Student: The target is a globin domain-containing protein from Verrucomicrobiales. Its site is a largely hydrophobic cleft between helices, with charged residues around the rim.

The target sequence is: MMTPQQVHLIRKSFAELASHDHVAALVFYRRLFEIEPALRPLFKTDIEVQAHKLLEMLGILIAMVERPAGLDVELRAMGARHRDYGVTDAHYGMVGEALLAMLAEVLDKRFTPEVRAAWTALYHTVETKMKKGASDAEKAEAAATKV

The starting design, an 87-residue minibinder with three helices, is: SKAEELKKLIKEFFEKFRKFHDKGEINYENIKKLNKMFDKISKVVKEIVEKYKGDEEKEELIVDALFALFRALMNLFFFIIAYAANN

The two are predicted to dock like this:
């Protein structure tokens, strides 16, 4: 669970990240493609279009952190849907690694241990809730099959 | 209304996405089609936010619209990654 100080650190560092939004997004995708080169052909020349979507996604997530009940419901539902589509723990790991690598590169010296811990806590919360949703859906499906 | 338009667009987006997935048709061209549908969703969400910002009685409409956009973004992003990593 994120503390008020961690939420503050994320908002402050995200505002700085967003002021370099083009660069931040390009760094993220470069790092992601280093981890998973198979992604590159799916984006081809549209990487700048996708860059805007990444920062938009993070901005909404951060705005919803202060609505934890609503965010919990949404993340659990997403996890269930993503499991239906084959999203695994390894895929969440790839995204988390690329995100933290981008933050480290773009924020540089401002990516202090405290800021890193705050973003790690945020991503861990998202991942945990989505995995919970996937696990609950799997249990419900298994129970229905045995009936 | 813009809220009803959003619900329709979200339904169409996820139905199309599911169809592409089930047929194994996640590729650059179909991702491009999904991005076009997403742009329509994003436009309607921005209109809802702009129309009702500062109106406390309508705050939940804004929140619902932002969550709808978030669902579309998250679905598109993570699925593309999973598809590429598995294929």
């Amino acid at each position: 669970m994120m503390t008020p100080q961690q939420v503050h650190l994320i908002r402050k560092s995200f505002a700085e990240l967003a002021s370099h939004d083009h660069v931040a997004a390009l760094v993220f995708y470069r790092r992601l493609f280093e981890i998973e080169p198979a992604l590159r052909p799916l984006f081809k020349t549209d990487i700048e279009v996708q860059a805007h979507k990444l920062l938009e996604m993070l901005g909404i997530l951060i705005a919803m952190v202060e609505r934890p009940a609503g965010l919990d419901v949404e993340l659990r539902a997403m996890g269930a849907r993503h499991r239906d589509y084959g999203v695994t723990d390894a895929h969440y790991g790839m995204v988390g690694e690329a995100l933290l690598a981008m933050l480290a590169e773009v924020l540089d010296k401002r990516f202090t241990p405290e800021v890193r811990a705050a973003w790690t806590a945020l991503y861990h919360t998202v991942e945990t809730k989505m995995k919970k949703g996937a696990s609950d859906a799997e249990k419900a499906e298994a129970a229905a099959t045995k009936v | 209304s813009k809220a009803e338009e959003l619900k329709k667009l979200i339904k169409e987006f996820f139905e199309k996405f599911r169809k592409f997935h089930d047929k194994g048709e996640i590729n650059y061209e179909n991702i491009k089609k999904l991005n076009k549908m997403f742009d329509k969703i994003s436009k309607v969400v921005k209109e809802i936010v702009e129309k009702y910002k500062g109106d406390e009685e309508k705050e939940e409409l804004i929140v619902d619209a932002l969550f709808a956009l978030f669902r579309a973004l998250m679905n598109l992003f993570f699925f593309i990654i999973a598809y590429a990593a598995n294929n």

Tutor: All structures and binding effects here are computed, not measured. Each variant is compared with the baseline, the best design so far.

Student: What does p.Phe70Val do in the binder's third helix?

Tutor: It scores level with the baseline and is not kept. Valine loses target Leu75 but still meets Met57, Ile60, Leu61 and Met78, suggesting that this patch needs no aromatic ring.

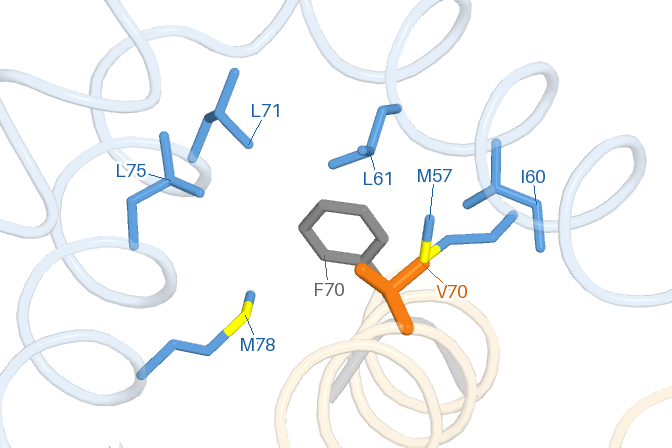
Binder p.Phe70Val near target Met57, Ile60 and Met78, with the old side chain gray, the new one orange and target residues blue. Dashes in these pictures mark polar contacts in a single prediction; a bond that most other predictions lack is treated as absent in the text.

Student: And p.Phe17Met with p.Arg71Met?

Tutor: Predicted affinity falls sharply, and no reliable binding arrangement emerges. In the baseline, binder Phe17 rests on target Tyr85, and binder Arg71 forms a salt bridge with target Glu74. Losing that charge pair may matter, but neither substitution is isolated.

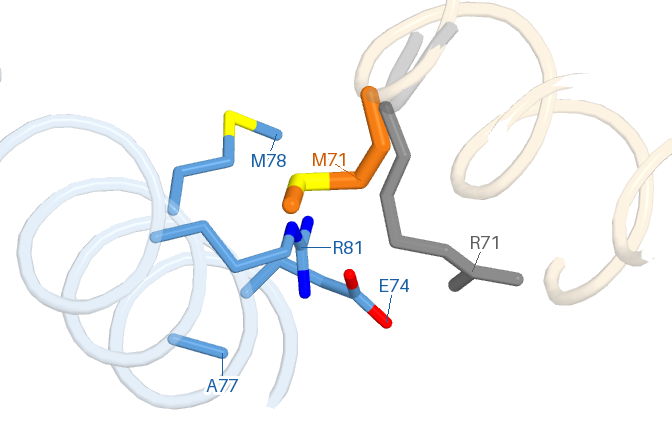
Binder p.Arg71Met overlaid on the baseline pose, near target Glu74, Met78 and Arg81.

Student: What about p.Phe17Leu with p.Phe70Leu?

Tutor: This scores far above the baseline and replaces it. Leu17, in the first helix, keeps target Tyr85. Leu70 keeps its hydrophobic patch except for target Leu75, which binder Met74 picks up. Leucine may fit more easily, though either position could be responsible.

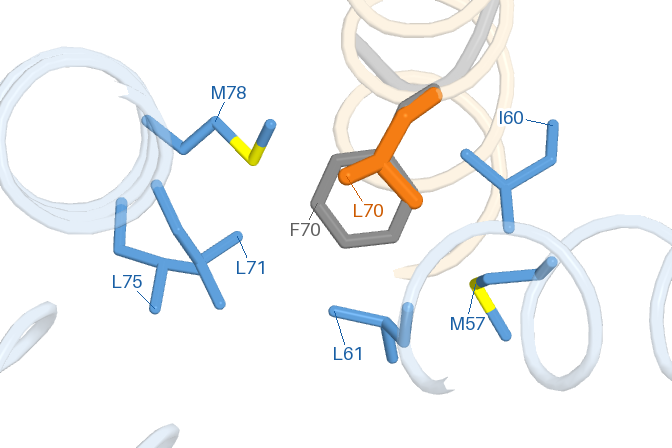
Binder p.Phe70Leu among target Met57, Ile60, Leu61 and Met78.

Student: How does p.Arg18Asp with p.Ile80Val fare?

Tutor: Predicted affinity is essentially unchanged, so the baseline stays. Binder Arg18 has no consistent partner, whereas aspartate forms a salt bridge with target Arg81 and a hydrogen bond to Tyr85. Valine, like isoleucine, touches target Leu42 and Phe43.

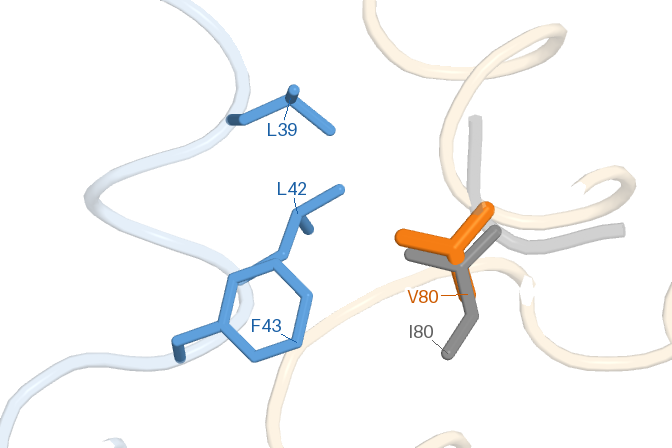
Binder p.Ile80Val beside target Leu39, Leu42 and Phe43.

Student: And p.Arg18Asp alone?

Tutor: It also ties with the baseline. Both polar contacts reappear, while elsewhere one hydrogen bond forms and another disappears. The new pairing may only repay the cost of shedding water.

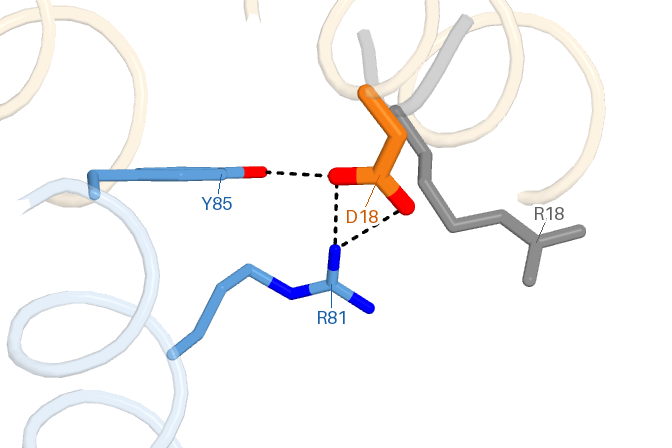
Binder p.Arg18Asp beside target Arg81 and Tyr85.

Student: What happens with p.Met74His and p.Phe78Leu?

Tutor: They are predicted to destabilize the complex greatly. Binder Met74 and Phe78 both reach target Met130, with the ring also against Val87, Tyr92 and Val95. Their replacements lose those contacts and lie near target Arg81 and His82 as the binder shifts. Added polarity, reduced bulk or both probably unseat the helix.

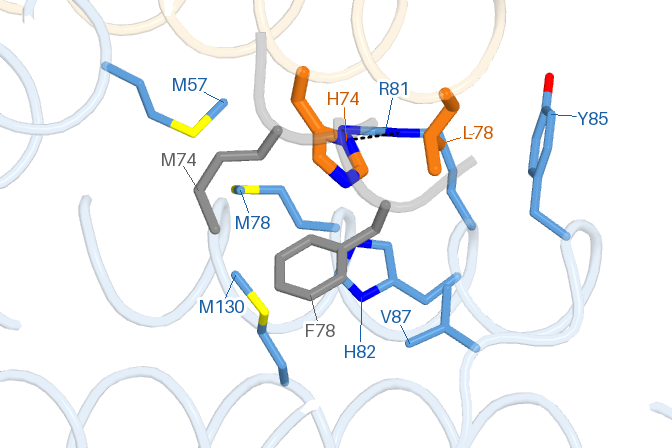
Binder p.Met74His and p.Phe78Leu near target Met78, Arg81, His82 and Met130.

Student: How about p.Asn35Tyr with p.Phe78Tyr?

Tutor: That variant scores far below the baseline. Tyr35, in the second helix, retains the hydrogen bond to target Gln50 and adds packing against Lys53. Binder Tyr78 loses target Met130. Burying its hydroxyl could be costly, although Tyr35 may contribute.

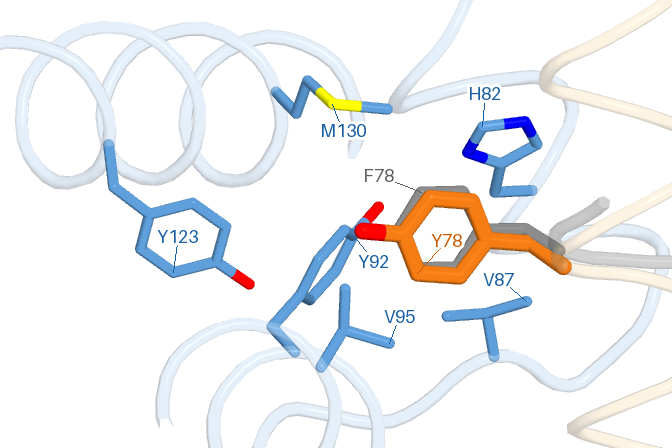
Binder p.Phe78Tyr among target His82, Tyr92, Val95 and Met130.

Student: What of p.Asp39Tyr with p.Glu59Trp?

Tutor: Predicted affinity falls steeply, leaving no dependable pose. The binder's original acids form salt bridges with target Lys53 and Arg67, respectively. Large neutral rings cannot reproduce those pairs, which may help position the binder.

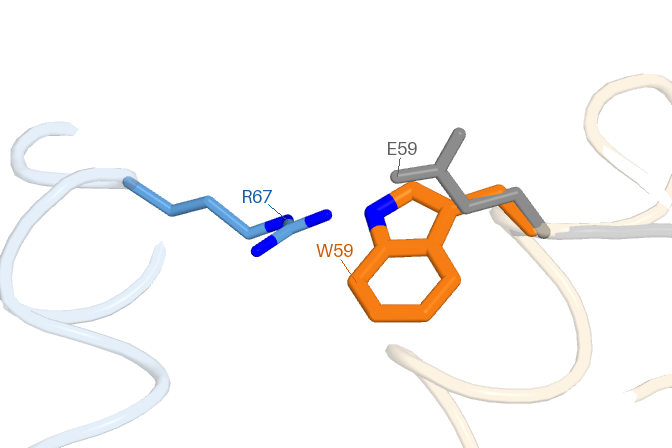
Binder p.Glu59Trp overlaid on the baseline pose, beside target Arg67.

Student: And p.Phe14Tyr with p.Leu66Lys?

Tutor: The pair scores below the baseline. Either ring at binder position 14 touches target Arg81. Binder Leu66 covers target Ile60 and Met64, but lysine keeps only Met64, and its charge probably suits that greasy surface poorly.

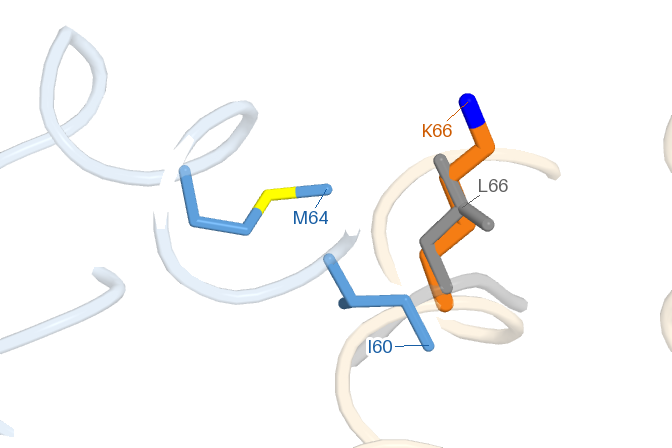
Binder p.Leu66Lys beside target Ile60 and Met64.

Student: What does p.Phe38Leu do?

Tutor: Predicted affinity rises, and Leu38 joins the baseline. Both side chains lie against target Lys53 from the second helix. Elsewhere, binder Arg71 gains packing with target Glu74, while binder Asn35 loses its hydrogen bond. These contacts don't clearly explain the gain.

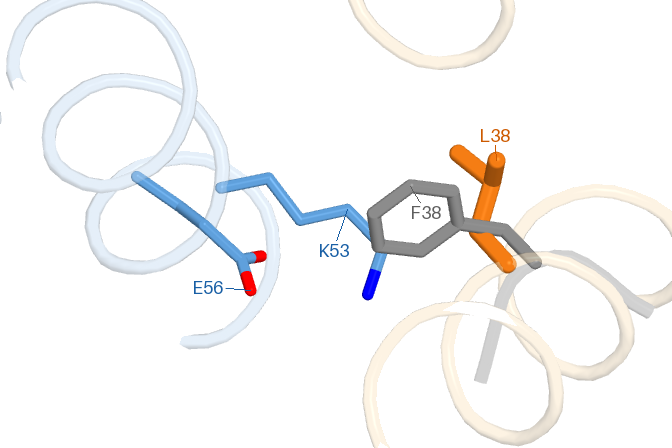
Binder p.Phe38Leu beside target Lys53 and Glu56.

Student: How does p.Phe67Met with p.Leu73Lys compare?

Tutor: It is predicted to destabilize the complex. Methionine loses the ring's contact with target Gly70. Binder Leu73 lies along target Lys53, Glu56 and Met57. Lysine there pairs with Glu56 but brings positive charge near Lys53, which may outweigh the salt bridge.

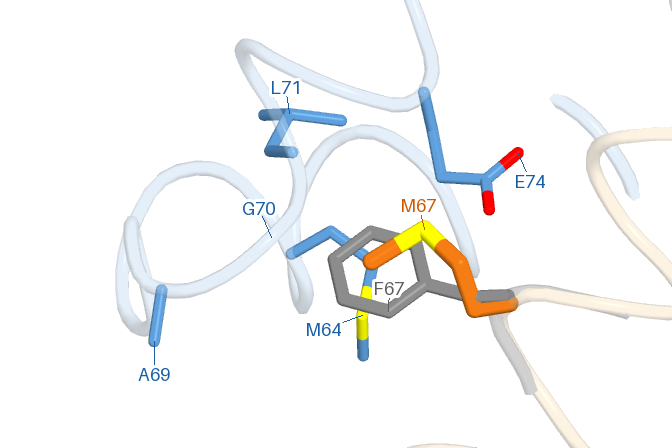
Binder p.Phe67Met near target Met64, Gly70, Leu71 and Glu74.

Student: And p.Met74Phe with p.Phe79Ala?

Tutor: Predicted affinity holds steady, so the pair is not adopted. Binder Phe74 keeps target Met57, Met78 and Met130 and adds Val126, suggesting room for a larger hydrophobic group. Binder Ala79 still touches target Tyr85 without a ring.

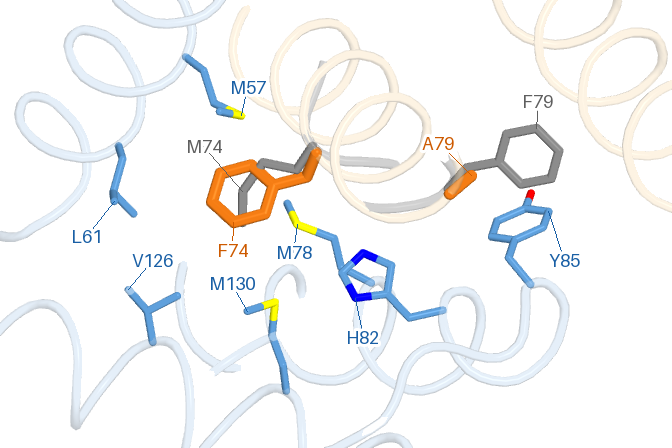
Binder p.Met74Phe and p.Phe79Ala near target Met57, Tyr85, Val126 and Met130.

Student: What about p.Leu73Arg with p.Asn75Trp?

Tutor: This scores below the baseline. Arginine, like lysine, pairs with target Glu56 but sits near the positive Lys53. Tryptophan extends asparagine's contact with target Arg81 to His82 and Tyr85, while binder Leu17 loses Tyr85. Repulsion or crowding could be responsible.

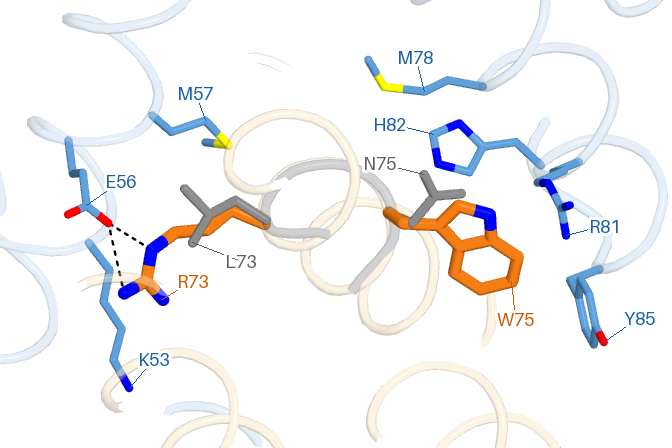
Binder p.Leu73Arg and p.Asn75Trp near target Lys53, Glu56, Arg81 and Tyr85.

Student: And p.Phe67Lys with p.Leu73His?

Tutor: Predicted affinity falls. Histidine keeps leucine's neighbours and adds a hydrogen bond to target Glu56, while lysine loses target Leu71 and Glu74. Every polar replacement at binder position 73 accompanies a decline, suggesting a nonpolar preference, though each comes with another substitution.

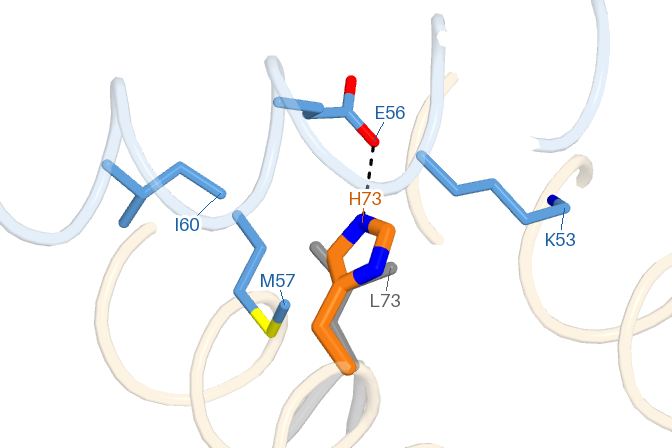
Binder p.Leu73His beside target Lys53, Glu56 and Met57.

Student: What does p.Phe67Leu do alone?

Tutor: It scores about the same, and phenylalanine stays. Leucine retains target Met64 and Glu74 but not Gly70 or Leu71, so the ring's full reach seems dispensable.

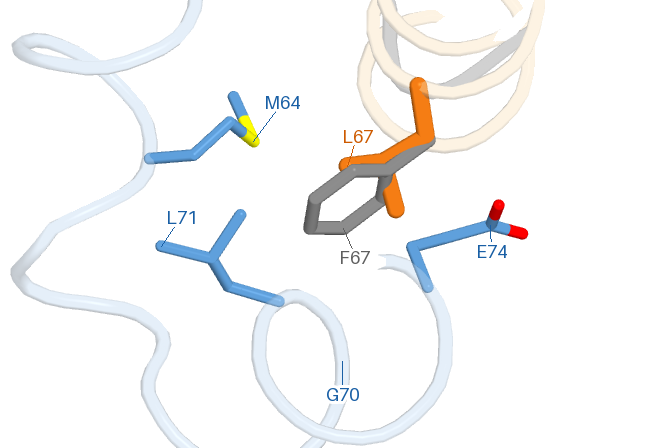
Binder p.Phe67Leu near target Met64, Gly70, Leu71 and Glu74.

Student: What if p.Phe79Ala is combined with p.Ile80Val?

Tutor: Together they are predicted to stabilize the complex, and both enter the baseline. Alanine keeps target Tyr85, and valine keeps target Phe43 but releases Leu42. Binder Tyr28 trades target Thr45 for Leu42, Phe43 and Lys44, so less bulk may let it settle differently. Both substitutions appear in neutral pairs on earlier baselines, so neither earns sole credit.

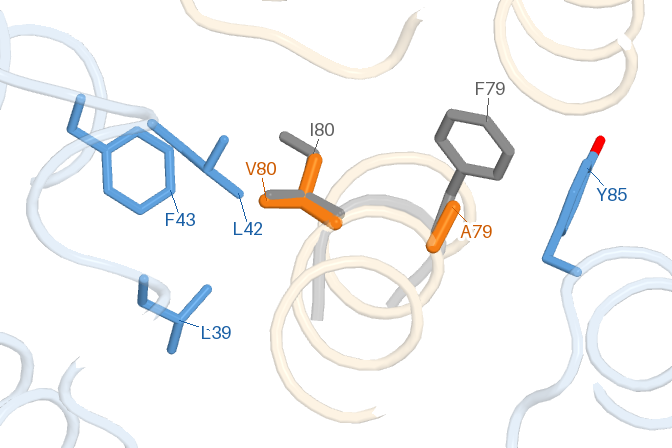
Binder p.Ile80Val and p.Phe79Ala near target Leu42, Phe43 and Tyr85.

Student: How about p.His21Phe with p.Ile81Ser?

Tutor: The variant scores below the baseline. Binder position 21 touches target Tyr85 either way. Binder Ile81 reaches target Leu32, Leu39 and His91, whereas small, polar serine keeps only His91. Lost hydrophobic packing is a plausible cause.

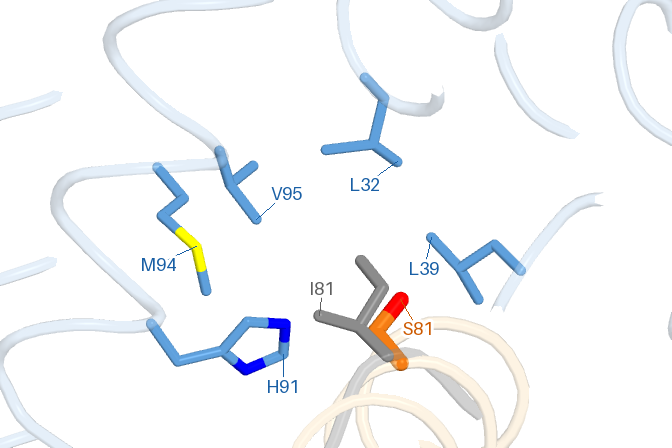
Binder p.Ile81Ser near target Leu32, Leu39 and His91.

Student: And p.Asn35Gln with p.Phe77Tyr?

Tutor: Predicted affinity falls a long way. Glutamine keeps target Lys53 and exchanges Val49 for a hydrogen bond to Gln50. Binder Phe77 nestles among target Phe28, Tyr29, Leu54, Met57 and Val95, but tyrosine retains only Tyr29 and Met57. The pocket probably disfavors the hydroxyl, though that effect is not isolated.

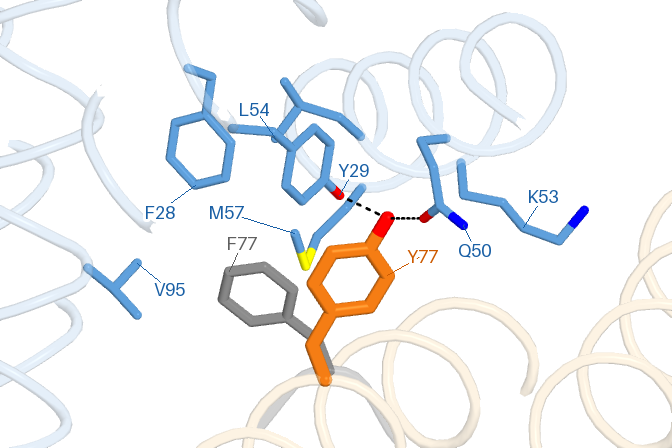
Binder p.Phe77Tyr near target Phe28, Tyr29, Leu54, Met57 and Val95.

Student: What about p.Arg18Asp with p.Val80Thr?

Tutor: It scores on a par with the baseline and is not kept. Binder Arg18 now pairs with target Asp84, and aspartate swaps that partner for Arg81 and Tyr85. Threonine, shaped much like valine, keeps target Phe43 and adds Leu42.

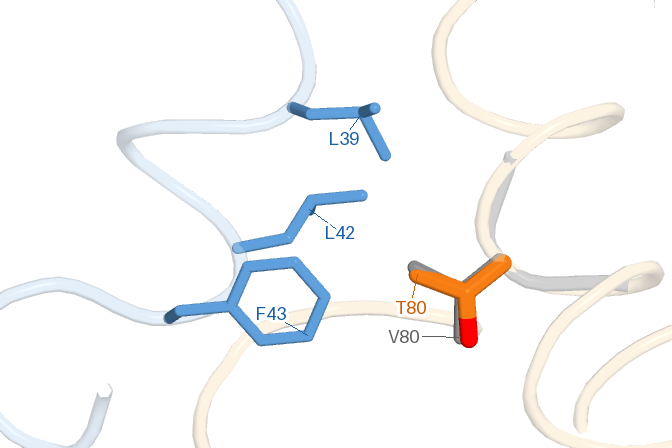
Binder p.Val80Thr beside target Leu39, Leu42 and Phe43.

Student: Which design ranks highest overall?

Tutor: The one carrying p.Phe17Leu, p.Phe38Leu, p.Phe70Leu, p.Phe79Ala and p.Ile80Val. It scores far above the start, with a confidently predicted interface.

Its sequence is: SKAEELKKLIKEFFEKLRKFHDKGEINYENIKKLNKMLDKISKVVKEIVEKYKGDEEKEELIVDALFALLRALMNLFFAVIAYAANN

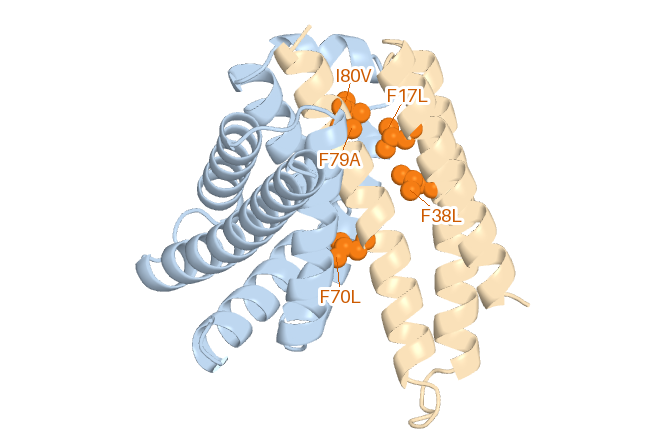
The final complex, with the target pale blue, the binder pale orange and side chains that differ from the start as orange spheres.

Student: So what does this target want from a binder?

Tutor: The predictions favor a hydrophobic third helix filling the cleft. On the binder, that means phenylalanine at 77 and 78, leucine at 66, 70 and 73, isoleucine at 81, and sizeable nonpolar residues at 67 and 74. At the rim, they favor keeping binder Asp39, Glu59 and Arg71 opposite target Lys53, Arg67 and Glu74, respectively.

Elsewhere they favor modest bulk on the binder: leucine at 17 and 38, and alanine at 79 together with valine at 80. Position 18 tolerates either charge.

They argue against hydroxyls on the deep rings, polar or charged residues on the hydrophobic face, and removing those rim salt bridges. Most of these preferences are inferred from paired substitutions, and an added contact is no guarantee of higher predicted affinity.